# Editing a nanobody against the ASP external chaperone

The target is the ASP external chaperone from *Aeromonas sobria*.

Target sequence: QESVTMDGKQYSTIEVNGQTYLIPDNGSKKRVARSLDSKVPQQTLRRGDVLMQGAASPELTVSGTLLVEADDASAKALATRHGLNFKQSSGGIALLEAKPGTDLNAIATKLKSEGVNVQIELSGAEQQPK

Starting nanobody, numbered sequentially along the chain: QVQLVETGGGLVQPGGSLRLSCTASGFTYPFYIDNWVRQAPGKGLEWLSSITRSGGYITYADSVKGRFTISRDNAKNTLYLQMNSLQPDDTAVYFCARVRFTSGGFSFDYWGQGTQVTVSS

None of these binders was made or tested, so every structure and outcome is a computed prediction.

## Ile33Phe/Tyr57Asp

Q: The binder's Ile33, in CDR1, rests against target Gly91 and Ile93. Its Tyr57, in CDR2, covers target Glu69, Ala70, Asp71 and Gly92 and hydrogen-bonds to the Asp71 backbone. What happens when they become phenylalanine and aspartate?

A: The pair is predicted to destabilize the complex greatly, and the starting design remains the incumbent. No reliable pose emerges. Aspartate may be repelled by the two target acids, but this design cannot separate the edits.

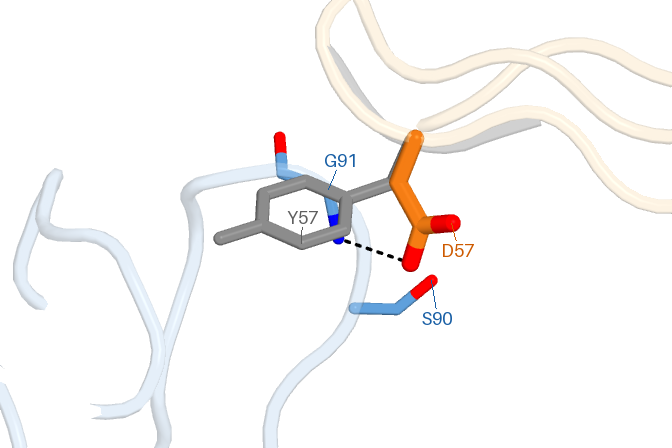
Tyr57Asp with the old binder overlaid on the new pose, showing the old side chain in gray, the new in orange, and target Ser90 and Gly91 in blue. Dashes in these pictures mark polar contacts in a single prediction; the text goes by what most predictions agree on, which may be fewer bonds.

## Thr102Arg

Q: Thr102, in CDR3, only grazes target Leu95 and Glu121. How does arginine fare there?

A: It is predicted to destabilize the complex and is dropped. The pose is uncertain, so the cause is unclear, though a long side chain may be hard to accommodate.

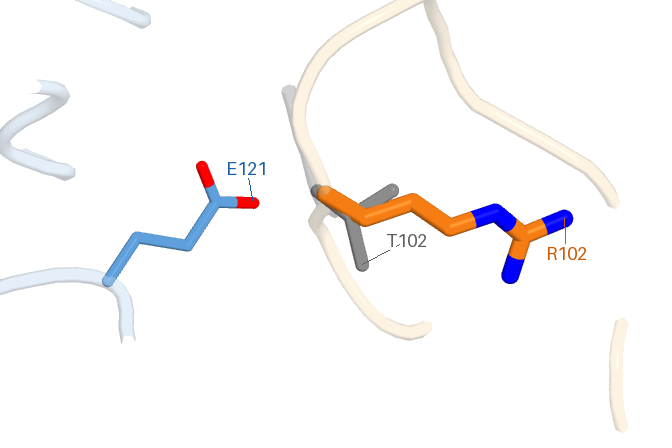
Thr102Arg beside target Glu121.

## Thr102Lys

Q: What if the same threonine, at the edge of target Leu95 and Glu121, becomes lysine?

A: Lysine is also predicted to destabilize the complex, so threonine stays. Again there is no dependable pose. A nearby glutamate is apparently not enough to make a long, positive side chain welcome.

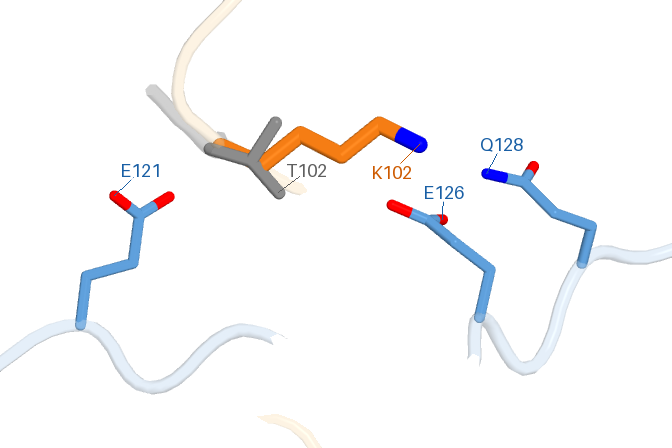
Thr102Lys with target Glu121, Glu126 and Gln128.

## Phe31Ile/Ile58Thr

Q: Phe31, in CDR1, sits among target Leu67, Val68, Glu69, Ile93, Asn117, Val118 and Gln119. Ile58, in CDR2, has no lasting target contact. What do isoleucine at 31 and threonine at 58 do?

A: Together they are predicted to stabilize the complex, and this design becomes the incumbent. Ile31 keeps all those neighbors except Glu69, and its backbone hydrogen-bonds to Gln119. The backbones of binder Arg53 and Ser54 gain hydrogen bonds to target Glu69. In CDR3, Phe101 reaches target Leu95, while Ser103 leaves target Thr65. A smaller hydrophobic residue may let the loops settle closer, although neither edit is tested alone.

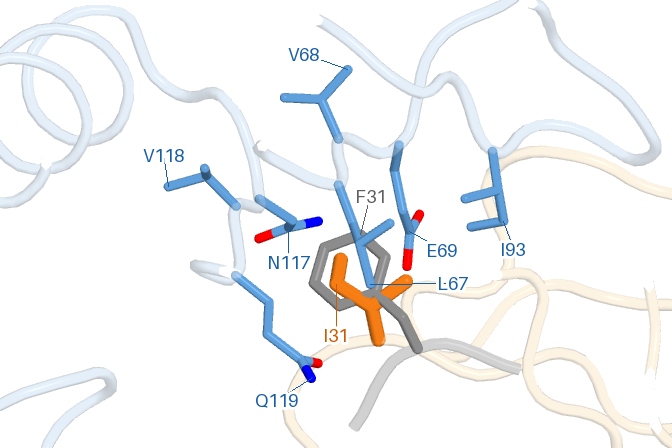
Phe31Ile among target Leu67, Val68, Glu69, Ile93 and Asn117 through Gln119.

## Phe106Gln

Q: Phe106, in CDR3, leans on target Ser90. What follows when glutamine replaces it?

A: A large destabilization of the complex is predicted, and the incumbent stands. With no trustworthy pose, one can only infer that the ring supplies packing or loop support that a flexible, polar side chain cannot.

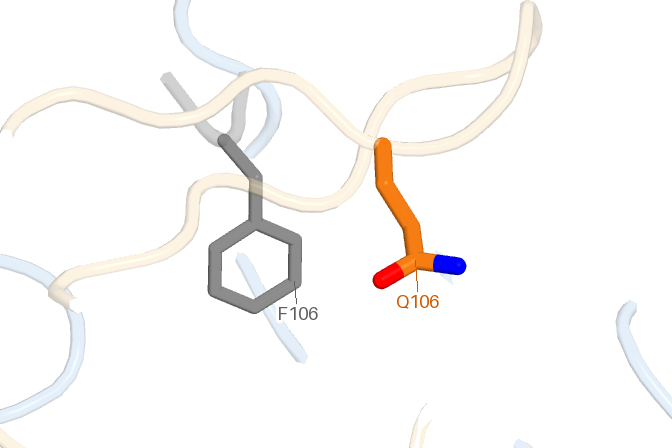
Phe106Gln with the old binder overlaid on the new pose and no target residue near enough to draw.

## Ile33Phe

Q: In the incumbent, binder Ile33 touches target Ile93. What does phenylalanine do here as a single edit?

A: It is predicted to stabilize the complex and is carried forward. Phe33 spans target Gly91 and Ile93, and binder Ile31 picks up target Glu69. The ring probably fills space beside the glycine. This points to Tyr57Asp as the trouble in the first design, though the surrounding sequence has since changed.

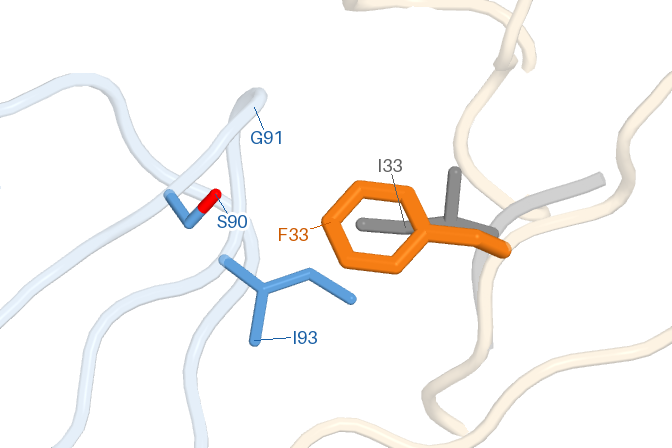
Ile33Phe with target Ser90, Gly91 and Ile93.

## Tyr29Thr

Q: Tyr29, in CDR1, now lies against target Glu126 and hydrogen-bonds to it. How does the smaller threonine compare?

A: The edit is predicted to stabilize the complex slightly and joins the incumbent. Thr29 switches partners, touching and hydrogen-bonding to target Gln119. A short side chain with a hydroxyl may suit that strand.

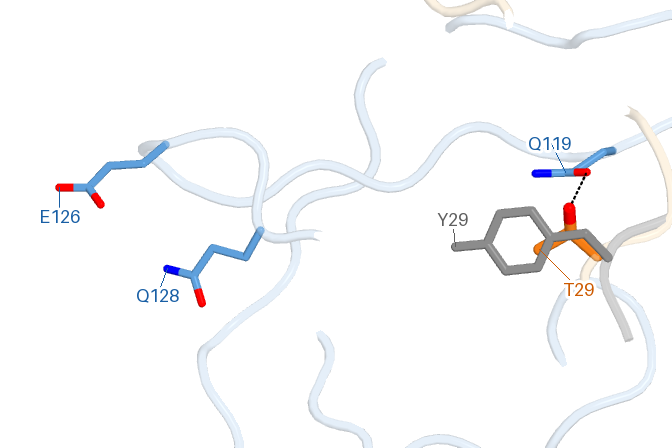
Tyr29Thr with target Gln119, Glu126 and Gln128.

## Pro30Gly

Q: Pro30, in CDR1, also rests on target Gln119. What comes of trading its rigid ring for glycine?

A: Predicted stability is essentially unchanged, and proline stays. Gly30 hardly reaches Gln119. Binder Phe33 gains target Ser90 while binder Ile31 loses target Asn117, changes that may offset each other.

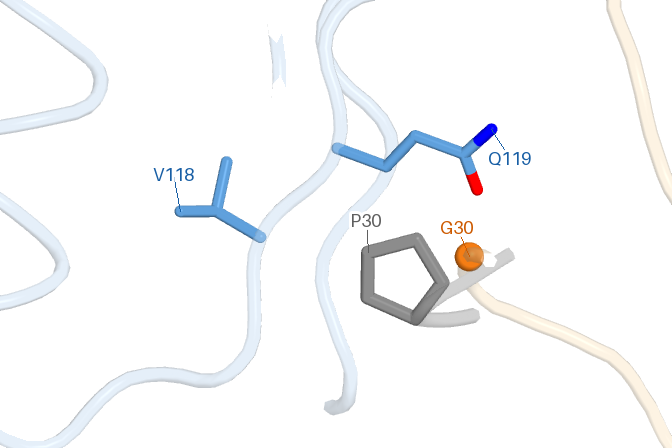
Pro30Gly beside target Val118 and Gln119.

## Thr29Asp

Q: Binder Thr29 touches target Gln119 and shares a hydrogen bond with it. What does aspartate do in its place?

A: It is predicted to destabilize the complex slightly and is not kept. Asp29 preserves both interactions. Some contacts appear elsewhere, but binder Ile31 loses target Val68, and the backbone of binder Ser103 loses its hydrogen bond to target Glu121. Partly burying a charge may carry a small cost.

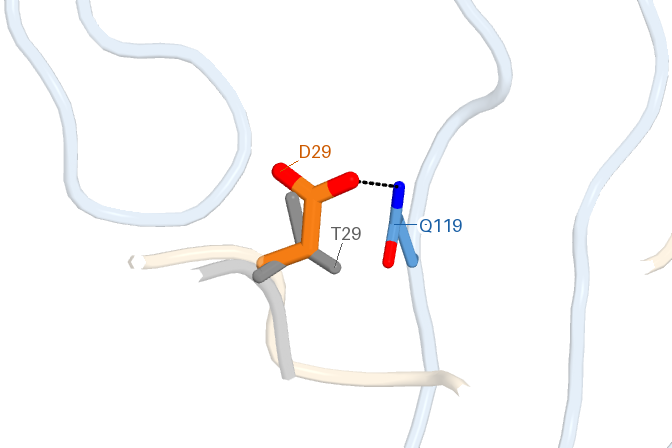
Thr29Asp next to target Gln119.

## Phe101Leu

Q: Phe101, in CDR3, lies across target Gln88, Ser89, Ser90, Ile93 and Leu95. How does leucine fare on this surface?

A: The prediction is a destabilized complex, so phenylalanine remains. Leu101 holds only Ile93 and Leu95. Binder Phe33 gains target Ser90, but binder Ser103 loses a hydrogen bond to target Lys87. The broad ring seems to bridge two strands in a way leucine cannot.

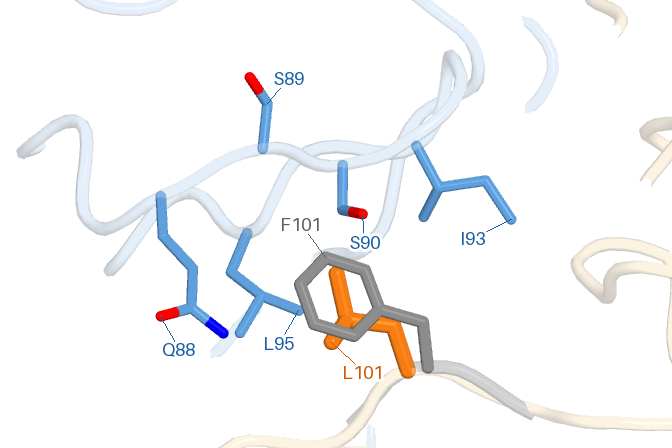
Phe101Leu with target Gln88, Ser89, Ser90, Ile93 and Leu95.

## Gly56Lys

Q: Gly56, in CDR2, makes no persistent contact with the target. What happens when it becomes lysine?

A: Lysine is predicted to stabilize the complex, giving a new incumbent. It only brushes target Glu69, so direct contact explains little. Longer-range attraction to this acidic patch is a plausible reason.

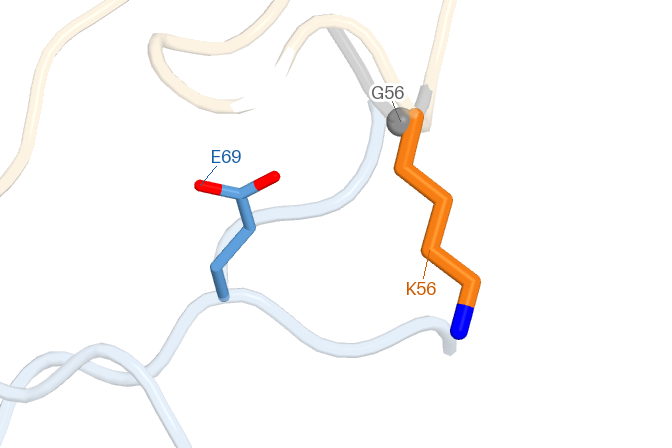
Gly56Lys near target Glu69.

## Thr29Asn

Q: Binder Thr29 now only skims target Gln119. What is the effect of asparagine?

A: This edit is predicted to destabilize the complex and is discarded. Asn29 sits more fully against Gln119. Binder Thr28 gains a hydrogen bond to target Gln19, while binder Phe27 loses its contact there. CDR1 may shift, but the contacts do not clearly explain the result.

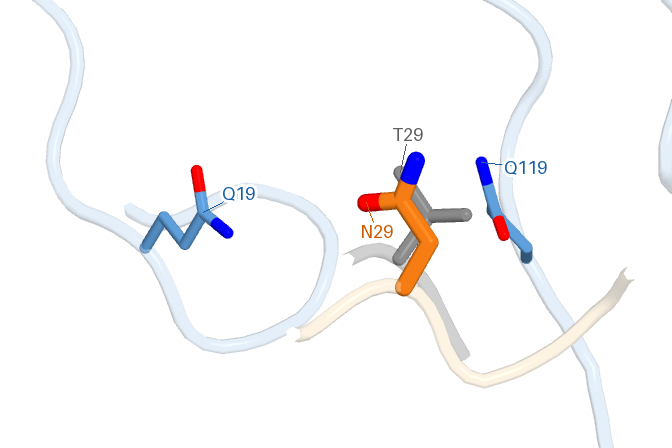
Thr29Asn with target Gln19 and Gln119.

## Ser54His/Phe101Ile

Q: Ser54, in CDR2, hydrogen-bonds to target Glu69, and binder Phe101 covers target Gln88 through Ser90, Ile93 and Leu95. What if they become histidine and isoleucine?

A: The combination is predicted to destabilize the complex severely, and neither edit is kept. The binder cannot be placed with confidence. Both the hydrogen bond and the aromatic packing may be lost, but each edit's share is unknown.

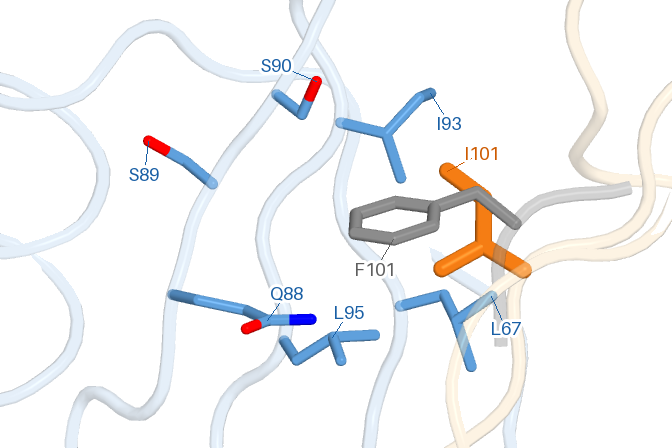
Phe101Ile with target Leu67, Gln88 through Ser90, Ile93 and Leu95.

## Thr29Asp/Thr102Ser

Q: Two binder threonines make glancing contacts, Thr29 with target Gln119 and Thr102 with target Gln88, Leu95 and Glu121. How do aspartate at 29 and serine at 102 compare?

A: They leave the complex about as stable as before in the prediction, and the incumbent holds. Asp29 rests on Gln119, and Ser102 still grazes Leu95 and Glu121. New contacts with target Gln128 and Pro129 bring no evident net benefit. Both edits may be mild, or their effects may cancel.

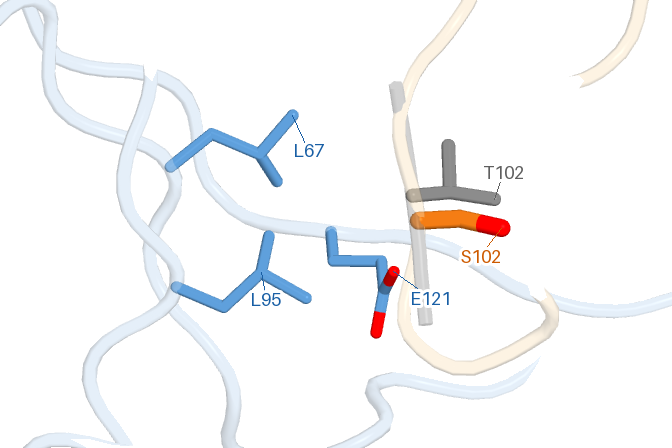
Thr102Ser with target Leu67, Leu95 and Glu121.

## Pro30Arg

Q: Binder Pro30 still lies against target Gln119. What does arginine do there?

A: A slight destabilization of the complex is predicted, so proline is retained. Arg30 hydrogen-bonds to the backbone of target Asn17 and, through its own backbone, to Gln119, but it approaches the positive target Lys112. Despite gains near the target's C-terminus, the binder loses contacts with target Gln19 and Val68 and the hydrogen bond to Asp71. Repulsion and those losses may outweigh the new bonds.

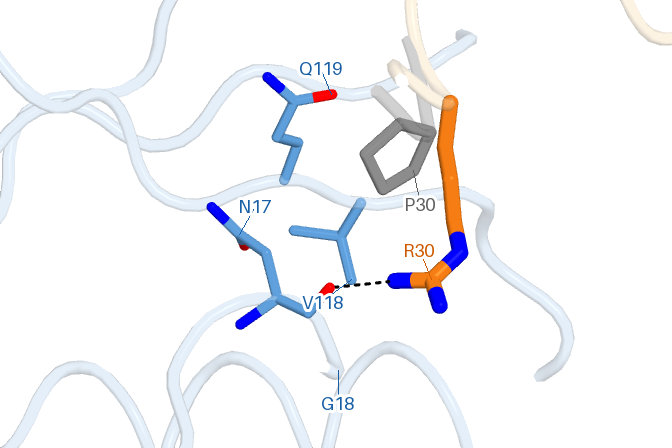
Pro30Arg with target Asn17, Gly18, Val118 and Gln119.

## The final design: Tyr29Thr/Phe31Ile/Ile33Phe/Gly56Lys/Ile58Thr

The last incumbent is the best design overall. Its edits are predicted to stabilize the complex greatly relative to the start, and its interface is modelled with confidence.

Final sequence: QVQLVETGGGLVQPGGSLRLSCTASGFTTPIYFDNWVRQAPGKGLEWLSSITRSGKYTTYADSVKGRFTISRDNAKNTLYLQMNSLQPDDTAVYFCARVRFTSGGFSFDYWGQGTQVTVSS

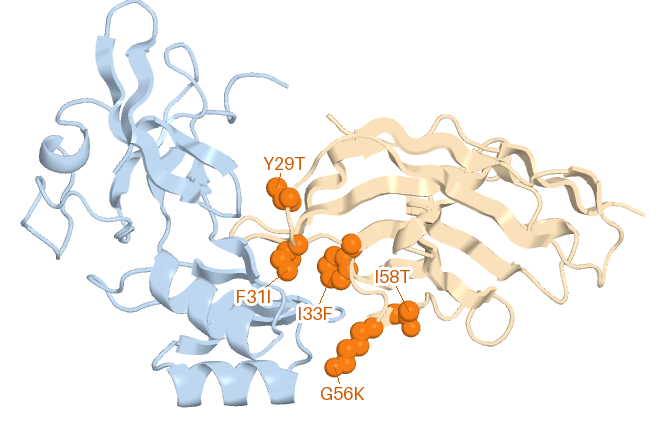
The final complex, with the target in pale blue, the binder in pale orange and the changed side chains as orange spheres.

## What this target wants

The predictions favor hydrophobic side chains fitted around target Ile93. On the binder, that means isoleucine at 31 (tested only alongside Thr58) and phenylalanine at 33 and 101, with another ring at 106 against target Ser90.

Around target Glu69 and Asp71, they favor hydrogen-bond donors and a nearby positive charge, supplied by binder Thr52, Ser54, Tyr57 and Lys56. In the final model, binder Arg100 also forms a salt bridge with target Glu126, and binder Ser103 hydrogen-bonds to target Lys87 and Glu121, though neither position is varied. Near target Gln119, threonine does best at binder position 29, and proline or glycine serves at 30.

The predictions argue against long, positive side chains at binder positions 102 and, mildly, 30, against losing the rings at 101 and 106, and probably against an acid at 57. Extra contacts alone are a poor guide to predicted stability.